An aspartate on a helix, flanked by small alanines and lying near a tryptophan, stands out at this site on the TfoX N-terminal domain-containing protein from Magnetospirillum. The binder is a 121-residue nanobody. Nothing here has been tested at the bench: the structures and all effects on binding come from computation.

Target sequence: MSRKPKGPSSEDQAAAGLAHELFSDLGPIRMRRMFGGAGLYCGELFFAIILDGVLYLKGDGDSADDYRAAGSEAFTWHNPKTGKDVTMNFFTLPEDAVDDADRALDWGRVALAAAMRAGMRNGGR

Starting nanobody: QVQLVESGGGLVQAGGSLRLSCAASGFTYPPITAAWYRQAPGKEREWVAAINGGGSSSRYADSVKGRFTISRDNAKNTVYLQMNSLKPEDTAVYYCNVRTYSRSLERYEYWGQGTQVTVSA

Co-folded model of the target and the binder:
């Protein structure tokens, strides 16, 4: 009986490579490990995550409808102990970003704007 | 500067069709999303349909799926809503909505003035 593969590093590496290719013109992209995956930062702005080989962009109440209109799905985590699904404000890469570098940067800016708003809630009044 | 002008509304019998247009001008930044909303008397404004900037992806409220089609003509900077099989409950003011993001990460949201759609029984 074969073991089921878990989050193969090749898929995470491919997602990281894609993120650098798509978003490096926004500024330097840094990665930090988190929760079995990685967080992506541009400067101090946490704007994306990679989980199980999938790249998600940060959203919020202002941008969630933009992601949904573009066919993106919100990240949902199923807690096996509680049986509950937890939906996060992180969204799969929109389809029009994959083959169009300018569109990818636009979506990167949507994610950075959400990260900026999150950072400004306490100080930006 | 930026203007969204809706047109194509009017009075139509149930089962009929209308095509709404939203002509856009004055944009500095490409829109990330174009959408239609509607507001019936005494009700909150509700989302109807949305299309991404490239036109490759569209989404619809359950109440209009299969009857309404959103589209865009980027050469004319115009977004359309084709409304078929209209029902009296589709009666509302329909609003065009466009959202953009600047290079300084500012979100801009623009609304048209609205166009009345009235569907008689």
């Amino acid at each position: 009986m074969s073991r089921k593969p878990k989050g193969p590093s090749s898929e995470d590496q491919a997602a990281a490579g894609l993120a650098h290719e798509l978003f490096s013109d926004l500024g330097p992209i840094r990665m930090r490990r988190m929760f079995g995956g990685a967080g992506l930062y541009c400067g101090e702005l946490f704007f994306a995550i990679i989980l199980d080989g999938v790249l998600y962009l940060k959203g919020d109440g202002d941008s969630a409808d933009d992601y949904r209109a573009a066919g993106s799905e919100a990240f949902t985590w199923h807690n096996p102990k509680t049986g509950k699904d937890v939906t996060m404000n992180f969204f799969t890469l929109p389809e029009d970003a994959v083959d169009d570098a300018d569109r990818a940067l636009d979506w990167g800016r949507v994610a950075l704007a959400a990260a900026m708003r999150a950072g400004m809630r306490n100080g930006g009044r | 500067q930026v203007q969204l002008v809706e047109s194509g509304g009017g009075l139509v019998q149930a089962g009929g069709s209308l095509r709404l247009s939203c002509a856009a001008s004055g944009f500095t930044y490409p829109p990330i999303t174009a959408a239609w909303y509607r507001q019936a008397p005494g009700k909150e404004r509700e989302w109807v349909a949305a299309i991404n900037g490239g036109g490759s992806s569209s989404r619809y409220a359950d109440s209009v799926k299969g009857r309404f089609t959103i589209s865009r003509d980027n050469a004319k900077n115009t977004v359309y809503l084709q409304m078929n099989s209209l029902k009296p409950e589709d009666t509302a003011v329909y609003y065009c909505n466009v959202r953009t993001y600047s290079r300084s990460l500012e979100r801009y949201e623009y609304w048209g003035q609205g166009t009345q759609v009235t569907v008689s029984a």

Residues are numbered sequentially along each chain, without an antibody numbering scheme. That aspartate is target D66, and the starting nanobody reaches it from CDR1 and CDR3, while CDR2 lies over target A69 and A70. Both chains start with an arginine at position 103, so keep track of which is meant.

The first variant is I32D, in CDR1, where the isoleucine packs against target D106, W107 and V110. The change is predicted to weaken binding, and the model can no longer place the nanobody reliably. A likely reason is that aspartate removes nonpolar contact with the tryptophan and valine while bringing a negative charge close to D106.

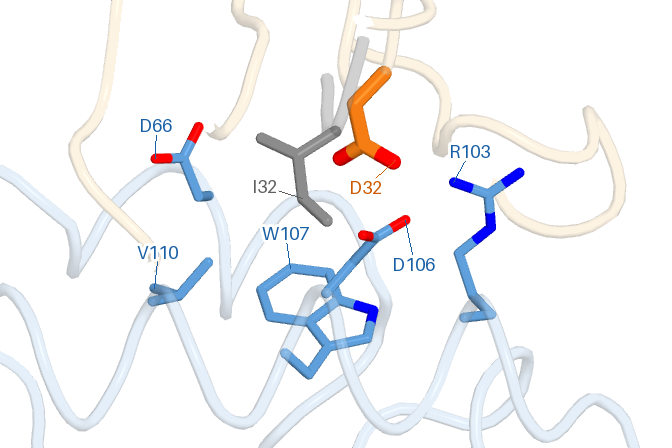
I32D laid onto the earlier design's pose near target D66, R103, D106, W107 and V110, with the old side chain gray, the new one orange and target residues blue. Here and below, any dashes link polar atoms that lie close in one sampled model; the text follows the consensus of the predictions, so the two can differ.

R99Y alters a CDR3 arginine that lies against target D66 and forms a salt bridge with it. Predicted affinity falls. The binding pose becomes uncertain, probably because tyrosine, although it can donate a hydrogen bond, has no positive charge to offer the carboxylate.

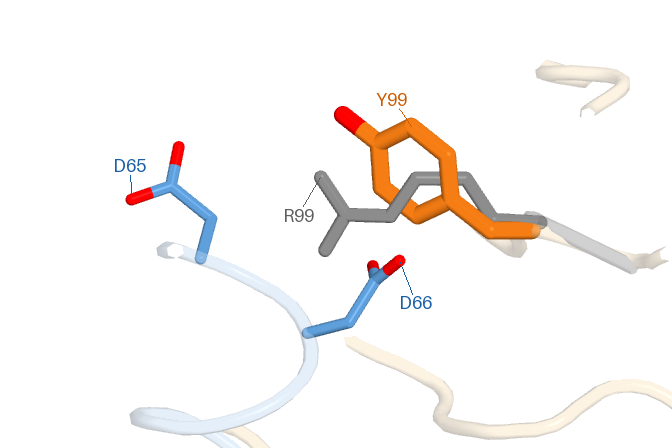
R99Y beside target D65 and D66.

In CDR2, N52 rests on target A70 and D96 and hydrogen-bonds to D96. The variant N52R is computed to be unfavorable, and it yields no dependable pose. An arginine near an aspartate looks attractive on paper, but this one may be too long for a space that asparagine already spans.

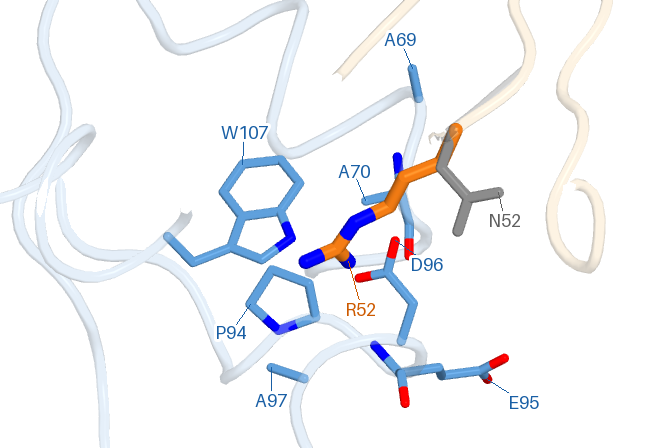
N52R laid onto the earlier design's pose, with target residues including A69, A70, D96 and W107.

The next variant pairs N52R with P30V, replacing both that asparagine and a CDR1 proline that only grazes target R103 and D106. Together the changes are predicted to be deleterious, and the pose is again unresolved. Since N52R fares poorly alone, we learn little about the valine except that it does not rescue the arginine. The starting sequence remains the best design so far.

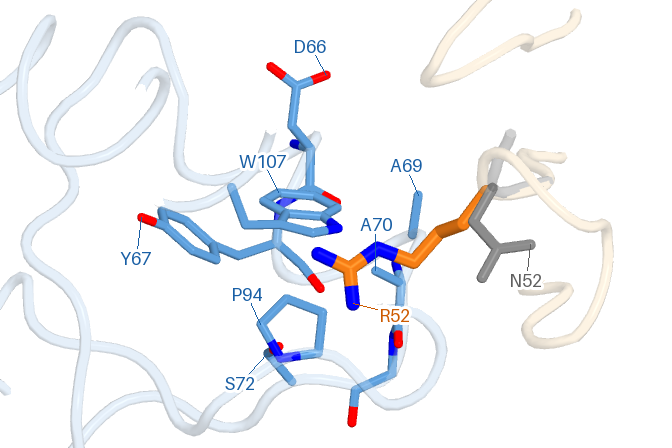
N52R from the double variant, laid onto the earlier design's pose, with target residues including D66, A69, A70 and W107.

P31I replaces the neighboring CDR1 proline, which has no consistent contact with the target. This is predicted to strengthen binding, and the variant becomes the best design so far. The backbone of I31 now hydrogen-bonds to target R103, while binder P30 settles against D106 and binder I32 adds contact with D66. Because the new bond uses the main chain, the benefit probably comes from letting the loop adjust once the proline ring is gone, more than from the isoleucine side chain.

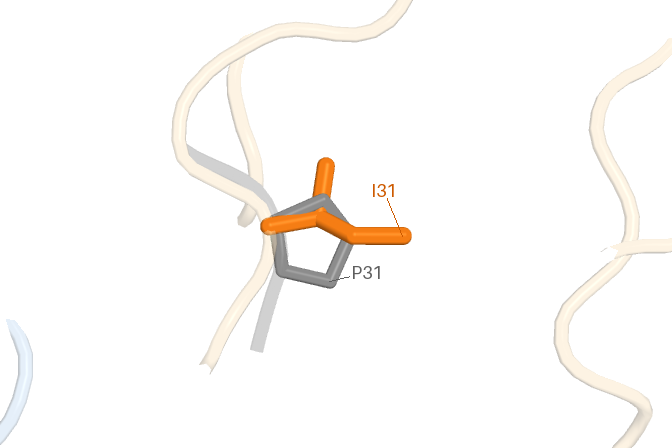
P31I, with no target residue close enough to be drawn.

With I31 carried forward, L105F and R107Y are made together in CDR3. The leucine nestles against target R109, L112, A113 and M116; the arginine lies along D62, hydrogen-bonds to its backbone and forms a salt bridge with D66. Predicted affinity falls sharply, and no reliable pose emerges. Phenylalanine may fit the leucine's patch badly, and tyrosine cannot keep the salt bridge, but the variant does not tell us how the cost is divided.

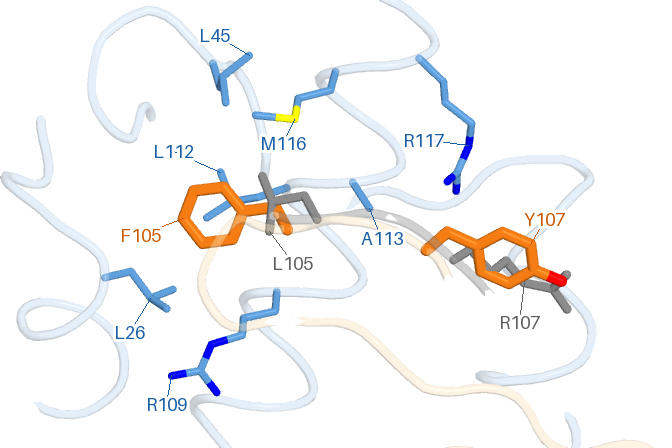
L105F and R107Y, with target residues including R109, L112, A113 and M116.

R103D reverses the charge of the binder's own R103, a CDR3 residue that sits near the like charge of target R109. The change is predicted to diminish binding. Yet D103 does form a salt bridge with R109, and binder Y101 gains a hydrogen bond to D66. These contacts do not explain the result, a useful warning that a new charge pair does not guarantee a better design.

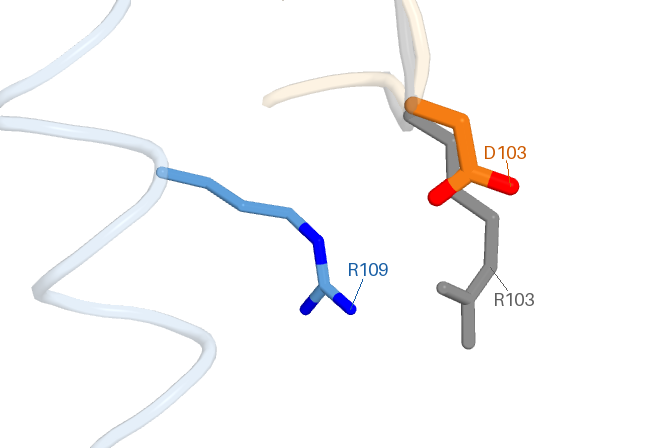
Binder change R103D beside target R109.

Just beyond the CDR2 turn, R59F replaces an arginine that packs against target R68 and A69. It is computed to be strongly unfavorable, leaving the nanobody without a well-defined pose. Arginine can lay its flexible chain along a surface while its polar tip stays in water, and a rigid, nonpolar ring may be unable to do the same job.

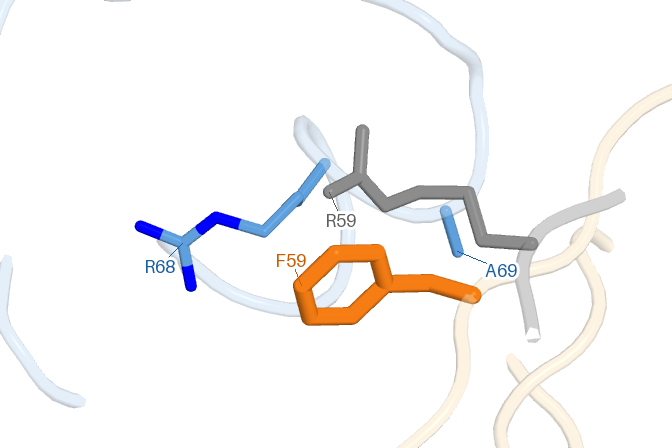
R59F beside target R68 and A69.

R99I returns to the binder arginine at position 99 and its salt bridge with target D66. The variant is predicted to weaken binding. Isoleucine only brushes D66, and although binder Y101 picks up a hydrogen bond to that aspartate, binder I32 and T33 lose their contacts with it and S57 loses its bond to the target G71 backbone. With both tyrosine and isoleucine falling short, the position seems to need arginine's charge and reach.

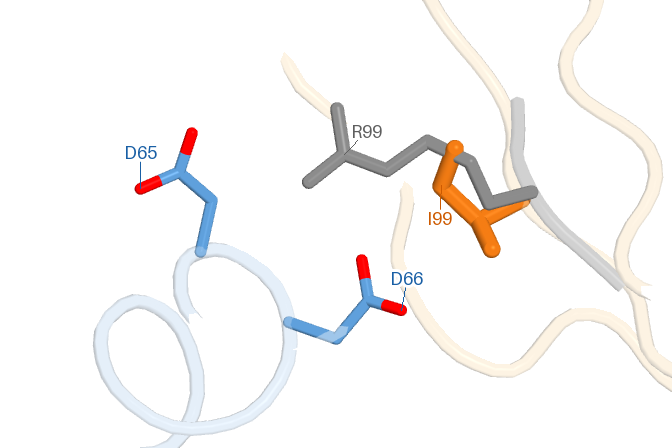
R99I beside target D65 and D66.

S57P changes a CDR2 serine that rests on target A70 and hydrogen-bonds to the backbone of A69 and G71. Predicted affinity rises, so the proline joins I31 in the best design so far. P57 keeps the contact with A70 and gives up the serine's hydrogen bonds, while binder N52 gains one to target R103. Proline restricts the backbone, and it may hold CDR2 in a shape that serves its neighbors well enough to outweigh the lost bonds.

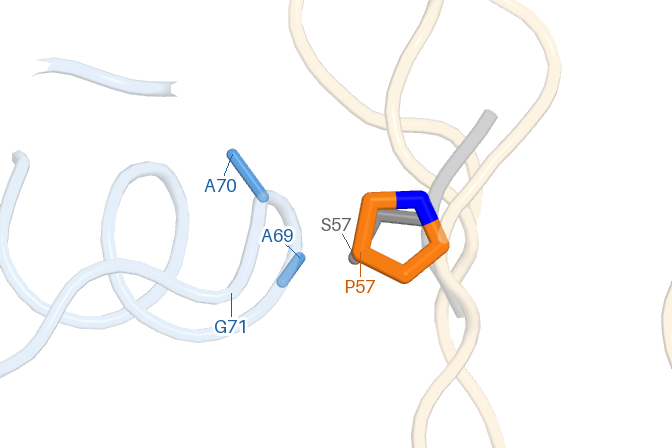
S57P beside target A69, A70 and G71.

G53A adds a methyl group to a CDR2 glycine that makes only glancing contact with target R103. This is predicted to be highly deleterious, and the model finds no trustworthy pose. Sparse contact does not mean a position is free to vary: there may be no room for a side chain, or the turn may need backbone angles that only glycine adopts easily.

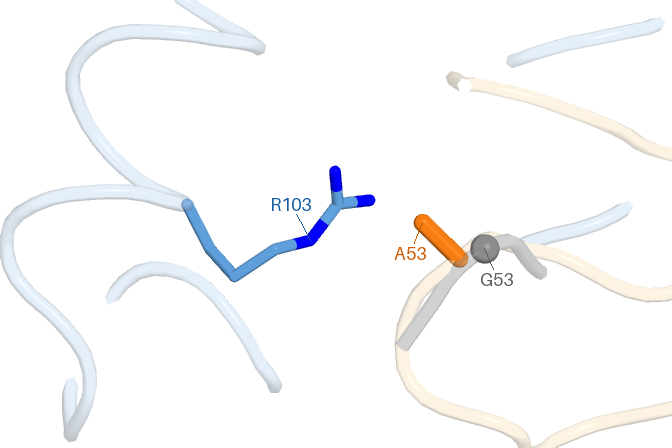
G53A beside target R103.

P57V exchanges the new proline, which packs on target A70, for another small nonpolar residue. The variant is predicted to diminish binding markedly. Valine still rests on A70, binder N52 gains packing on D96 and Y101 bonds to D66, but the hydrogen bonds from binder I31 and N52 to target R103 disappear. Nonpolar contact with A70 therefore seems insufficient, which points to proline's effect on loop shape.

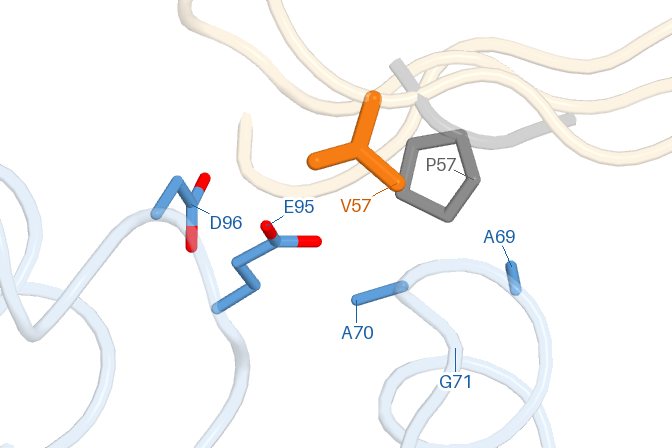
P57V with target A69, A70, G71, E95 and D96.

G54T and R103Y come together in the next variant. Binder G54, in CDR2, lies at the edge of contact with target D96 and R103, and binder R103 only skims target R109. The pair is predicted to boost binding substantially, and both changes enter the best design so far. T54 hydrogen-bonds to D96 and packs against target R103, while Y103 lies against R109. The backbone of binder I32 also gains a bond to target R103, although R59 loses one to the R68 backbone. Threonine plausibly supplies a short donor for the aspartate, and tyrosine offers a neutral, flat surface to an arginine. Neither change is tested alone, so the credit stays with the pair.

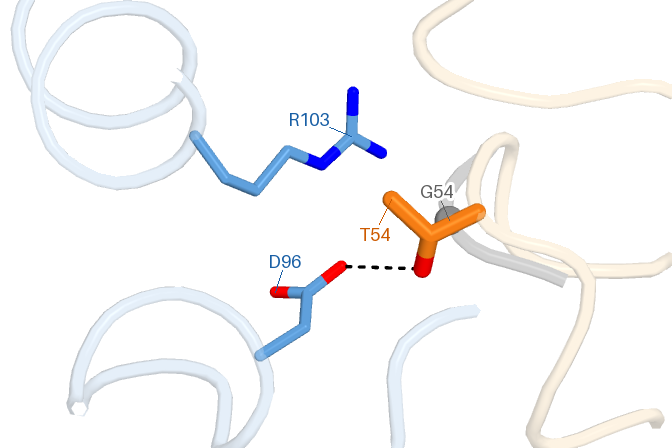
G54T beside target D96 and R103.

G53D revisits the CDR2 glycine that lightly touches target R103. Predicted affinity drops steeply, and the pose is once more uncertain. Aspartate could in principle pair with that arginine, though target D96 is also nearby. Since neutral alanine is just as poorly tolerated, limited space or backbone geometry is a more likely explanation than charge alone.

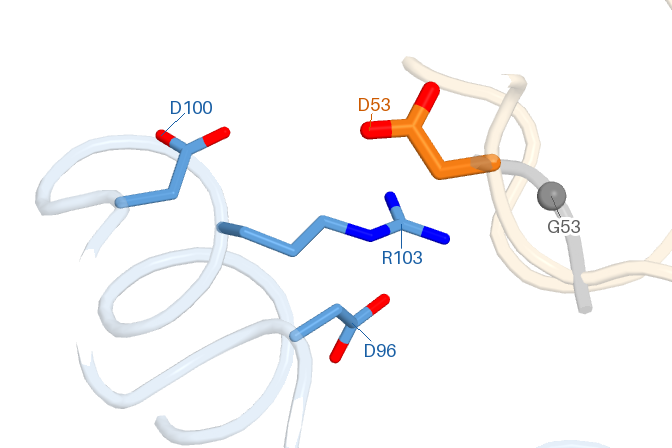
G53D with target D96, D100 and R103.

P57S puts the original serine back in place of the proline resting on target A70. The reversal is computed to be unfavorable. Serine keeps the A70 contact and recovers its bonds to the A69 and G71 backbone, and binder Y101 bonds to D66, but binder I31, I32 and N52 all lose their hydrogen bonds to target R103. As with valine, removing the proline disturbs contacts elsewhere, supporting the idea that it helps position the loops around that arginine.

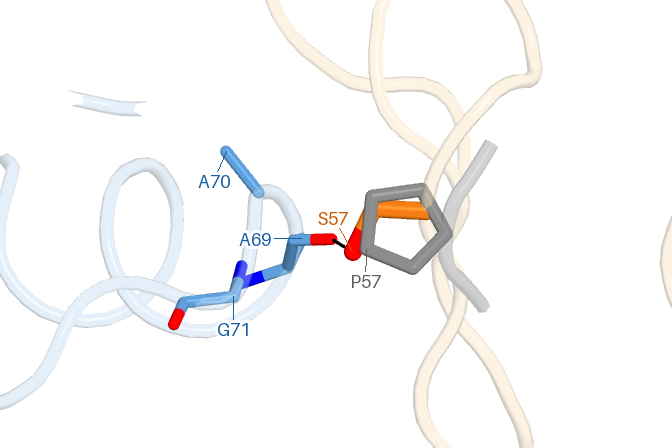
P57S beside target A69, A70 and G71.

The best design overall carries P31I, G54T, S57P and R103Y. It is predicted to bind much more strongly than the starting nanobody, and its interface is modelled with confidence.

Final nanobody: QVQLVESGGGLVQAGGSLRLSCAASGFTYPIITAAWYRQAPGKEREWVAAINGTGSPSRYADSVKGRFTISRDNAKNTVYLQMNSLKPEDTAVYYCNVRTYSYSLERYEYWGQGTQVTVSA

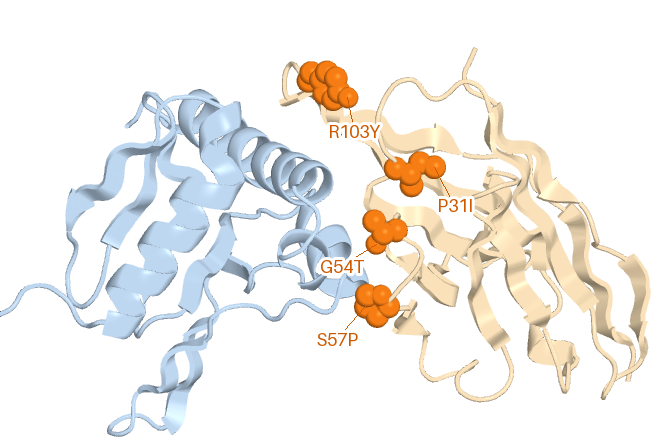
The whole final complex, with the target pale blue, the binder pale orange and the side chains that differ from the start shown as orange spheres.

The predictions favor a binder that meets target D66 with positive charge, from arginines at 99 and 107, supported by a hydrogen bond from T33. They favor aliphatic side chains on the nonpolar patches, with I32 against target W107 and V110 and L105 against L112, A113 and M116, while Y101 covers V110 and A113. Around target D96 and R103, the preferred arrangement uses short, neutral polar residues, N52 and T54, together with a CDR1 backbone able to hydrogen-bond to the arginine, as it does with isoleucine at 31. Binder Y103 suits target R109, at least in company with T54, and binder R59 is best left along R68 and A69. Loop shape appears to matter too, with glycine preferred at 53 and proline at 57.

The predictions argue against an acid at binder position 32 or 103, arginine at 52, any tested side chain at 53, and serine or valine at 57. They also disfavor phenylalanine at 59, uncharged replacements at 99, and aromatics at 105 and 107 together. Judge each new hydrogen bond or salt bridge by what happens to the whole interface, since several variants gain one and are still predicted to bind more weakly.